# Mutating a minibinder against a PNKP phosphatase domain protein

The target is a polynucleotide kinase PNKP phosphatase domain-containing protein from Thermoprotei.

Target sequence: MSSSERLWERRVCIFDIDGVLLDVSKRYDIAYKTDPRKGRLFWQTFFSEDLLKYDVPLEIGIQNIFRCVNEKKRVIIISGRPKRLRKATEEQLREIGVLKEVHYQLLFLREDDDYRKSYIYKLEVLKRLAREYVIEEVHDDDENFLREIERLFPDVKLYLYDNGRTKEFRRQRLF

Starting binder: MTLAEAFKENLGLTRFKKNPRLFLFLVKQYAKDFSDEEELELFKRLVKKYMKENGIDEEVDFD

Folding the sequences together gives this model.
């Protein structure tokens, strides 16, 4: 009678961090002043562990994590942050009430030497997850990422984040 | 680790001190997860202590 299979373990909501759970605008501004061309020095500064302290919680993204958990869906976080920030990132999430093994099960960060556009990395991870999970929702502030998901996974609900607010993302009707 | 213990560790973090709205939201969410009345009462005491220590003058609805 008892099955060890858990239905919610297969249904997944995907969340970004920067721009979804955390307002990173101050960190961005500091990096921009350091390197306005947004080259290597910009990104080294932007992903400096010391600057993470300037990030501010975004309530709507955090509320949506708890909504997904309450709906019995697994939360997986996919971020364009480098792996060297894993410990600091997990602590930062803990500081805003989002706990490892309680609210999210997996945190994907990219290799420190992965210089691809962030959405290319995230799409690679999402495709691998789609082999094992039913992806129901994606929460991200990158419109290019959401547009590619819409093309590849038309049944997934997409939430676009802009300045801490969110709306369901859909291809514009061009009848 | 119990849910009350997890919440207690979060109370030590500086981010809650400057964001009472997020704190109150989290209180409501964590309160829904208790099935043990003794743990819920411990949680309520931790919330009240935090609010007193940080000057948060709000009523908390533990629906």
């Amino acid at each position: 009678m008892s099955s060890s299979e858990r239905l919610w373990e297969r249904r997944v909501c995907i969340f970004d961090i920067d721009g979804v759970l955390l307002d990173v605008s101050k960190r961005y501004d500091i990096a921009y002043k350091t390197d306005p061309r947004k080259g290597r020095l910009f990104w080294q500064t932007f992903f400096s562990e010391d600057l993470l302290k300037y990030d501010v919680p975004l309530e709507i993204g955090i509320q949506n994590i708890f909504r997904c958990v309450n709906e019995k869906k697994r939360v997986i976080i996919i971020s364009g942050r480098p792996k060297r920030l894993r410990k600091a990132t997990e602590e930062q999430l803990r500081e805003i009430g989002v706990l490892k093994e309680v609210h999210y099960q997996l945190l994907f960060l990219r290799e420190d030497d992965d210089y691809r556009k962030s959405y290319i990395y995230k799409l690679e991870v999402l495709k691998r997850l789609a082999r094992e999970y039913v992806i129901e929702e994606v929460h991200d502030d990158d419109e290019n990422f959401l547009r590619e998901i819409e093309r590849l996974f038309p049944d997934v609900k997409l939430y676009l984040y802009d300045n801490g607010r969110t709306k369901e993302f859909r291809r514009q009707r061009l009848f | 680790m119990t849910l009350a213990e997890a919440f207690k560790e979060n109370l030590g973090l500086t981010r809650f001190k400057k964001n009472p709205r997020l704190f109150l939201f989290l209180v409501k969410q964590y309160a829904k997860d208790f099935s043990d009345e003794e743990e819920l009462e411990l949680f309520k005491r931790l919330v009240k202590k935090y609010m007193k220590e940080n000057g948060i003058d709000e009523e908390v609805d533990f629906d």

All structures and binding changes here are computed predictions, not laboratory measurements.

## The first helix, the loop and the second helix

What happens when binder asparagine 10 changes to tyrosine and arginine 21 to histidine?

Prediction: Affinity decreases relative to the starting binder, our first reference. Asn10, in helix 1, only grazes target Arg94, while Arg21, in helix 2, forms a salt bridge with target Glu59. The variant cannot be placed reliably, so added bulk and lost charge both remain possible causes.

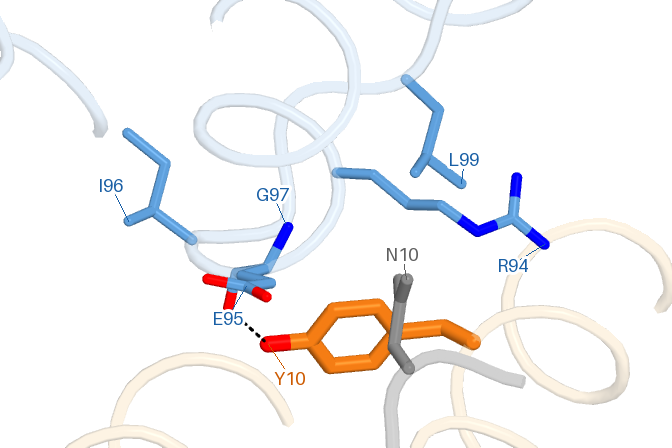
Asparagine 10 to tyrosine near target Arg94, Gly97 and Leu99, with the old side chain gray, the new one orange and target residues blue. Dashes in these pictures mark polar contacts in a single prediction; the text follows the consensus of the predictions, so the two can differ.

How does the binder respond to leucine 13 to phenylalanine, arginine 15 to tyrosine and leucine 26 to phenylalanine?

Prediction: Affinity decreases, and the binding geometry becomes uncertain. In the reference, Leu13 rests on target Glu95 and Leu26 on target Phe66 and Gly97. The loop's Arg15 pairs with target Glu95, a salt bridge that tyrosine cannot form.

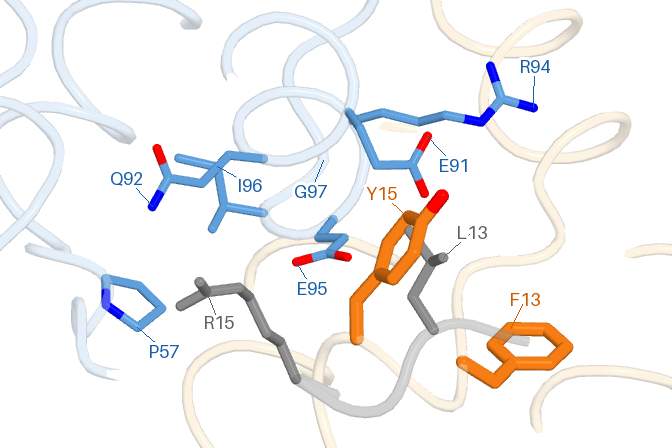
Arginine 15 to tyrosine and leucine 13 to phenylalanine, overlaid on the reference pose near target Arg94 and Glu95.

What follows from glutamate 9 to leucine, asparagine 19 to histidine and leucine 22 to phenylalanine?

Prediction: Affinity increases, and this variant becomes the reference. Leu22, in helix 2, touches target Pro57 and Ile62; the larger Phe22 also reaches target Glu59 and Ile96. Leu9 gives up a salt bridge to target Arg94, and His19 makes no lasting contact. Fuller coverage of the nonpolar patch is a plausible cause, though not isolated.

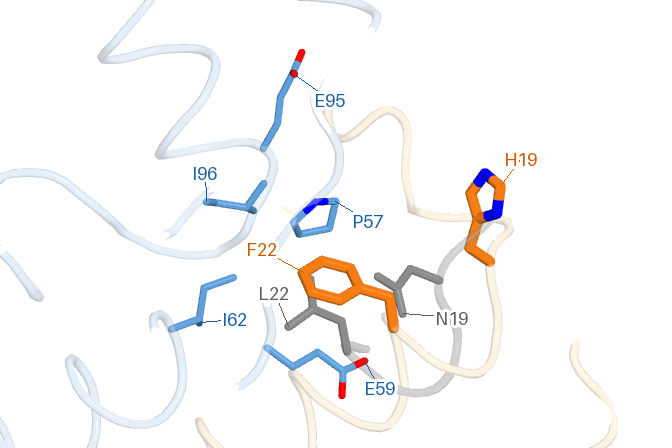
Leucine 22 to phenylalanine and asparagine 19 to histidine beside target Pro57, Ile62 and Ile96.

What is the effect of phenylalanine 7 to tyrosine, leucine 13 to asparagine, phenylalanine 16 to tyrosine and leucine 26 to phenylalanine?

Prediction: Affinity decreases sharply, with no dependable model of the complex. In the reference, the loop's Phe16 lies against target Pro57, Glu95 and Ile96, and Leu26 against target Ile96 and Gly97. A hydroxyl or extra ring may fit poorly there.

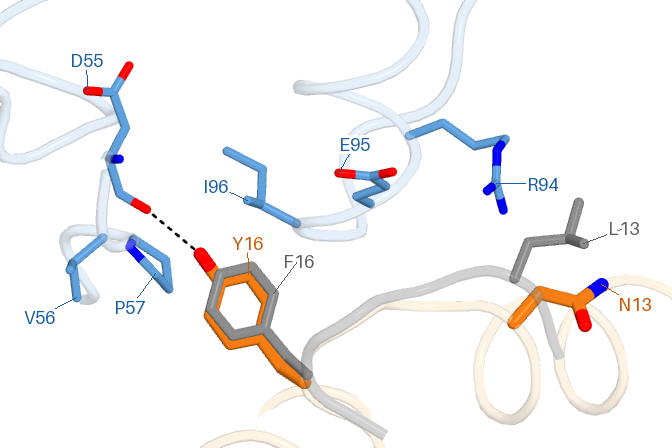
Phenylalanine 16 to tyrosine and leucine 13 to asparagine near target Pro57, Glu95 and Ile96.

What about arginine 15 to serine, leucine 26 to glycine and tyrosine 30 to histidine?

Prediction: A large decrease in affinity follows, and placement is uncertain. Serine cannot keep Arg15's salt bridge, and glycine removes Leu26's side chain. Tyr30, in helix 2, touches target Phe66 and His103 and hydrogen-bonds to the target's Gly97 backbone, which the shorter histidine may not reach.

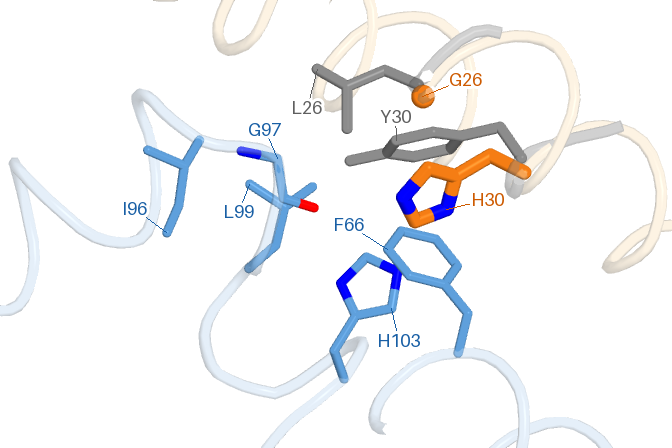
Tyrosine 30 to histidine and leucine 26 to glycine, overlaid on the reference pose near target Phe66 and Gly97.

## Along the second helix

What does aspartate 33 to leucine do on its own?

Prediction: Affinity increases greatly, making this the reference. Asp33, late in helix 2, only brushes target Asn70, whereas Leu33 sits against target Phe66, Val69 and Asn70. The gain probably comes from replacing a charge with a neutral side chain that can cover this largely nonpolar surface.

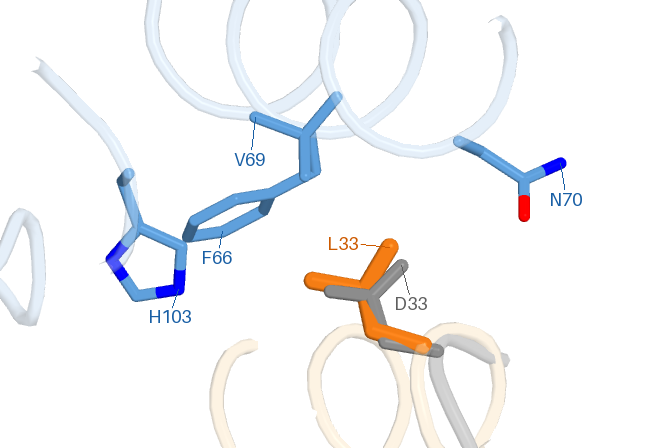
Aspartate 33 to leucine beside target Phe66, Val69 and Asn70.

How do glutamate 5 to tyrosine, arginine 21 to tyrosine, leucine 26 to phenylalanine and lysine 32 to glutamate fare together?

Prediction: Affinity decreases steeply, leaving no trustworthy arrangement. In the reference, Glu5 touches target Val102, Arg21 pairs with target Glu59, and Lys32 skims target Asn70. Phe26 again appears in a losing variant, suggesting limited room beside target Gly97, but it is never tested alone.

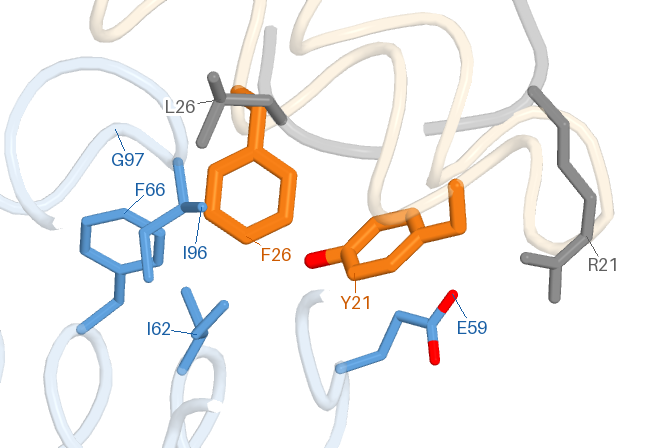
Leucine 26 to phenylalanine and arginine 21 to tyrosine near target Glu59, Phe66 and Gly97.

What results from glutamate 5 to threonine, arginine 15 to glutamine and phenylalanine 25 to leucine?

Prediction: There is a large decrease in affinity, and the model cannot settle the binder's position. Glutamine lacks the charge Arg15 offers target Glu95. Leucine may also cover less than Phe25, which spreads across target Glu59, Ile62 and Gln63.

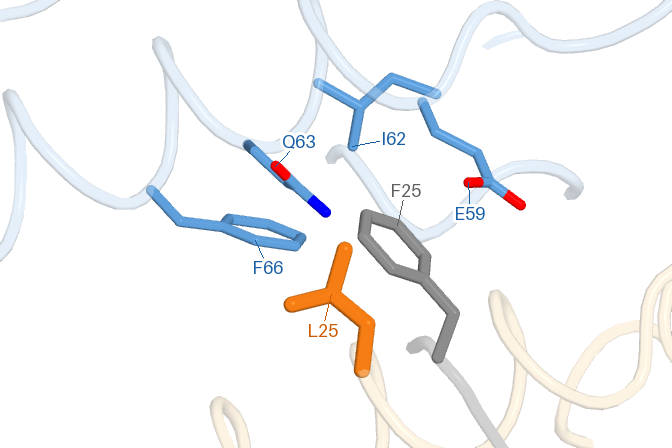
Phenylalanine 25 to leucine beside target Glu59, Ile62 and Gln63.

And phenylalanine 25 to tyrosine alone?

Prediction: Affinity decreases dramatically. One added hydroxyl is enough to make the docking unreliable. The ring may fit so closely against the target helix carrying Ile62 that a hydroxyl clashes or is buried without a partner.

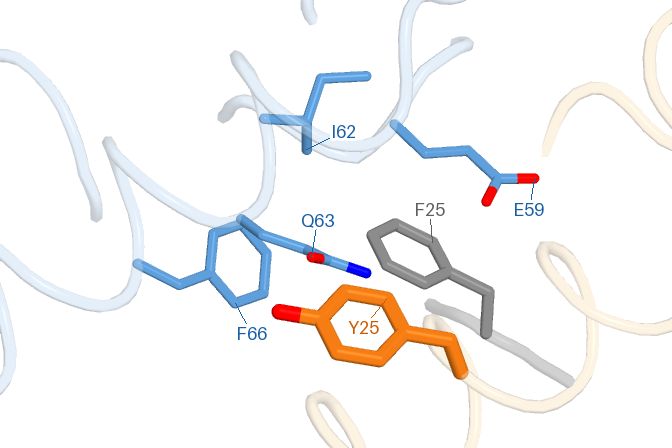
Phenylalanine 25 to tyrosine near target Glu59, Ile62 and Gln63.

What comes of glutamine 29 to leucine with leucine 33 to glutamine?

Prediction: Affinity is essentially unchanged, and the reference stays. Both positions still touch target Phe66. Gln33 loses contact with target Val69 but hydrogen-bonds to target Asn70 and His103, so a neutral polar residue seems workable here, at least alongside Leu29.

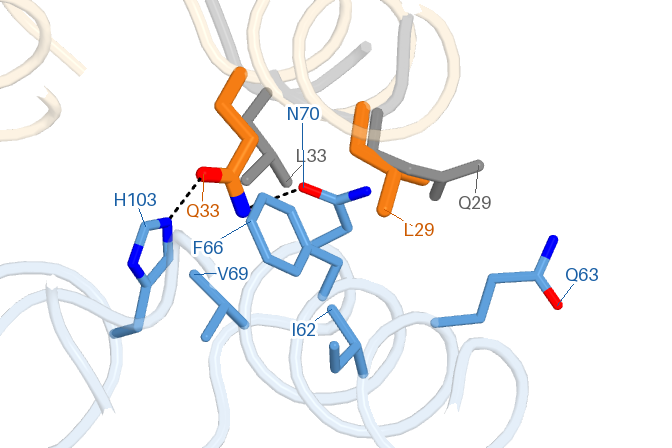
Leucine 33 to glutamine and glutamine 29 to leucine around target Phe66, Asn70 and His103.

## The first helix and the face around target Phe66

How does alanine 6 to lysine affect binding?

Prediction: Affinity decreases markedly. Ala6, in helix 1, has no regular target contact, and Lys6 merely grazes target Val102. Elsewhere, Arg15 loses its salt bridge to target Glu95 and Leu33 leaves target Phe66. The binder may shift, but the local contacts do not explain why.

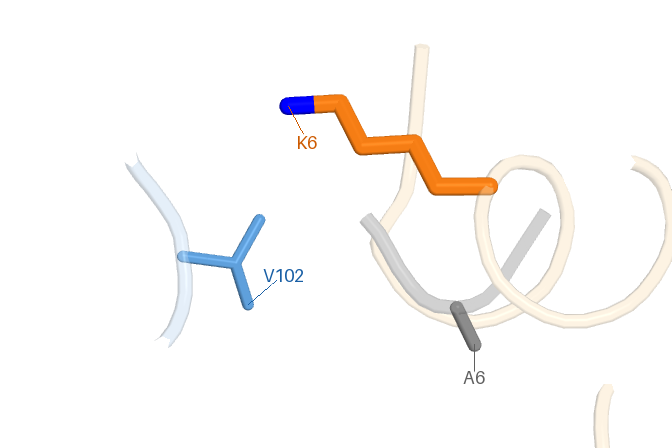
Alanine 6 to lysine near target Val102.

What happens with alanine 6 to arginine, leucine 9 to glutamate, glutamine 29 to leucine and leucine 33 to methionine?

Prediction: Affinity increases, and all four mutations enter the reference. Arg6 lies against target Val102, while Glu9 has no stable partner. Leu29 adds target Gln63 to its Phe66 contact, and Met33 trades target Val69 and Asn70 for His103 while keeping Phe66. No mutation can be credited individually, but Arg6 suggests that positive charge alone does not explain the Lys6 result.

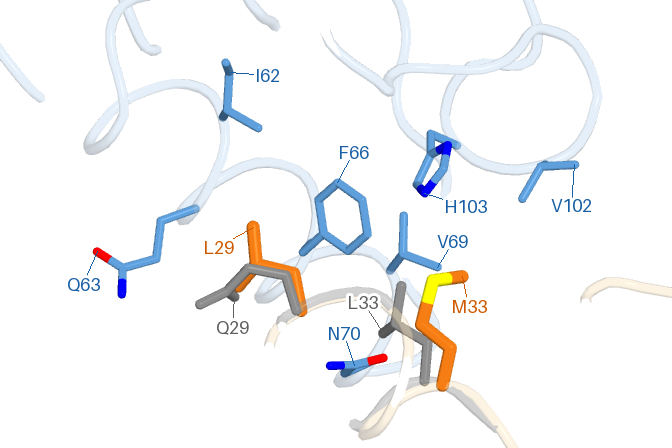
Leucine 33 to methionine and glutamine 29 to leucine around target Gln63, Phe66 and His103.

Does leucine 29 to methionine change anything?

Prediction: Affinity holds about level, so Leu29 stays. Both side chains touch target Gln63 and Phe66, and this surface apparently accepts either nonpolar shape.

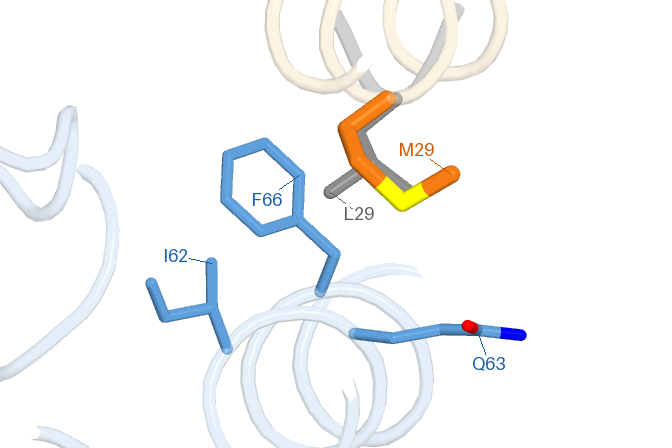
Leucine 29 to methionine beside target Gln63 and Phe66.

What about leucine 3 to asparagine, leucine 29 to glutamate and lysine 32 to asparagine?

Prediction: Affinity decreases. Glu29 keeps Leu29's contacts and adds a hydrogen bond to target Gln63, but a charge beside target Phe66 may cost more than that bond returns. Asn3 also loses a faint contact with target Val102, while position 32 remains marginal.

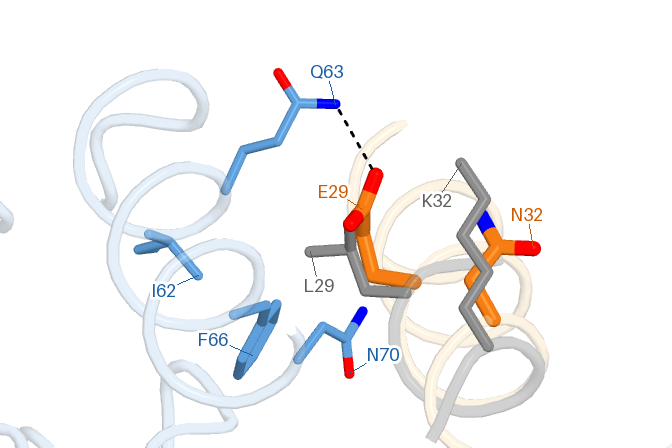
Leucine 29 to glutamate and lysine 32 to asparagine near target Gln63, Phe66 and Asn70.

## The loops and their flanking helices

What is the result of arginine 15 to lysine, phenylalanine 16 to leucine and leucine 29 to tryptophan?

Prediction: Affinity decreases heavily, and no credible complex emerges. Lysine keeps the charge but may not reproduce Arg15's bonds to target Glu95 and the Asp55 backbone. Leu16 offers target Glu95 less surface than Phe16, and Trp29 could crowd target Phe66.

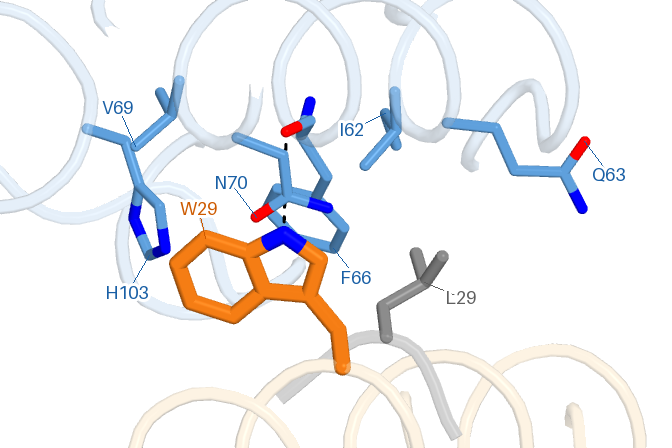
Leucine 29 to tryptophan near target Gln63 and Phe66.

How does the binder fare with phenylalanine 22 to leucine and methionine 33 to glutamine?

Prediction: The decrease in affinity is large. Leu22 keeps target Pro57 but loses Phe22's contacts with target Glu59, Ile62 and Ile96. Gln33 still touches target Phe66 and hydrogen-bonds to target His103. Since an earlier variant tolerates Gln33, losing the ring is the likelier cause.

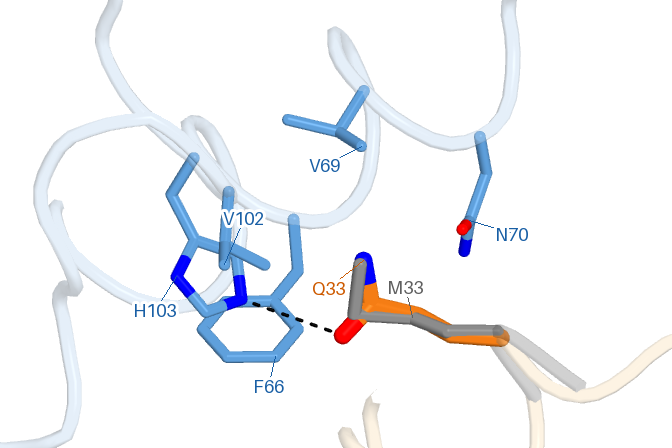
Methionine 33 to glutamine beside target Phe66 and His103.

What follows from asparagine 10 to serine, leucine 13 to tyrosine, phenylalanine 25 to lysine and tyrosine 30 to threonine?

Prediction: Affinity decreases severely, and the binder's placement is doubtful. In the reference, Asn10 and Leu13 both meet target Arg94. The variant alters these and removes the rings at 25 and 30, so several losses may combine.

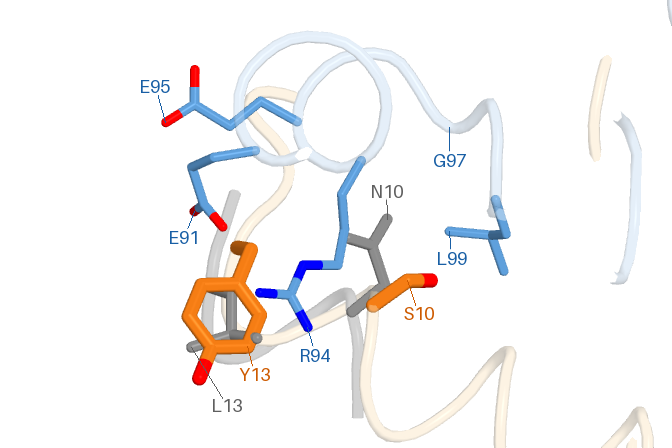
Asparagine 10 to serine and leucine 13 to tyrosine near target Arg94 and Glu95.

What do asparagine 10 to valine and serine 35 to glutamate do?

Prediction: Affinity increases, and both mutations are kept. Val10 exchanges a hydrogen bond to the target's Arg94 backbone for nonpolar contact with target Gly97 and Leu99. In the loop after helix 2, Glu35 forms a salt bridge with target Lys72, where Ser35 has no steady partner. Glu9 also pairs with target Arg94 again. Either mutation could drive the gain.

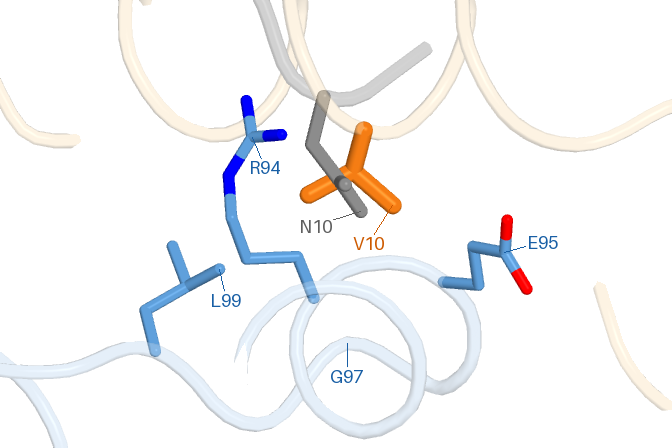
Asparagine 10 to valine near target Arg94, Gly97 and Leu99.

## What the target wants

This last variant is the best overall, with a confidently modelled interface and much higher predicted affinity than the start. It differs from the start at Arg6, Val10, His19, Phe22, Leu29, Met33 and Glu35.

Final binder: MTLAERFKEVLGLTRFKKHPRFFLFLVKLYAKMFEDEEELELFKRLVKKYMKENGIDEEVDFD

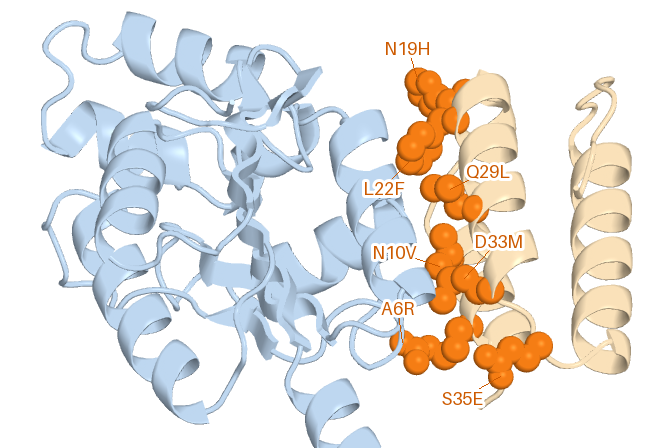
The final complex, with the target pale blue, the binder pale orange and side chains that differ from the start as orange spheres.

The predictions favor a largely nonpolar face on binder helix 2. Phe22 covers target Pro57, Ile62 and Ile96, Phe25 lies along target Ile62 and Gln63, and Leu26 fits against target Ile96 and Gly97. Tyr30 combines packing with a hydrogen bond to the target's Gly97 backbone. Around target Phe66, the predictions favor uncharged side chains: leucine or methionine at 29 and 33, with glutamine tolerated in some combinations.

At the edges, they favor compact Val10 and long Arg6 by target Leu99, Glu9 opposite target Arg94, and Glu35 opposite target Lys72, although these arrive in combined mutations. Arg15 is worth retaining, since every variant replacing it loses predicted affinity.

The clearest things to avoid, each tested alone, are tyrosine at 25, lysine at 6 and aspartate at 33. Combined mutations also argue, less firmly, against shrinking Phe22, replacing Leu26 or Tyr30, and putting glutamate or tryptophan at 29.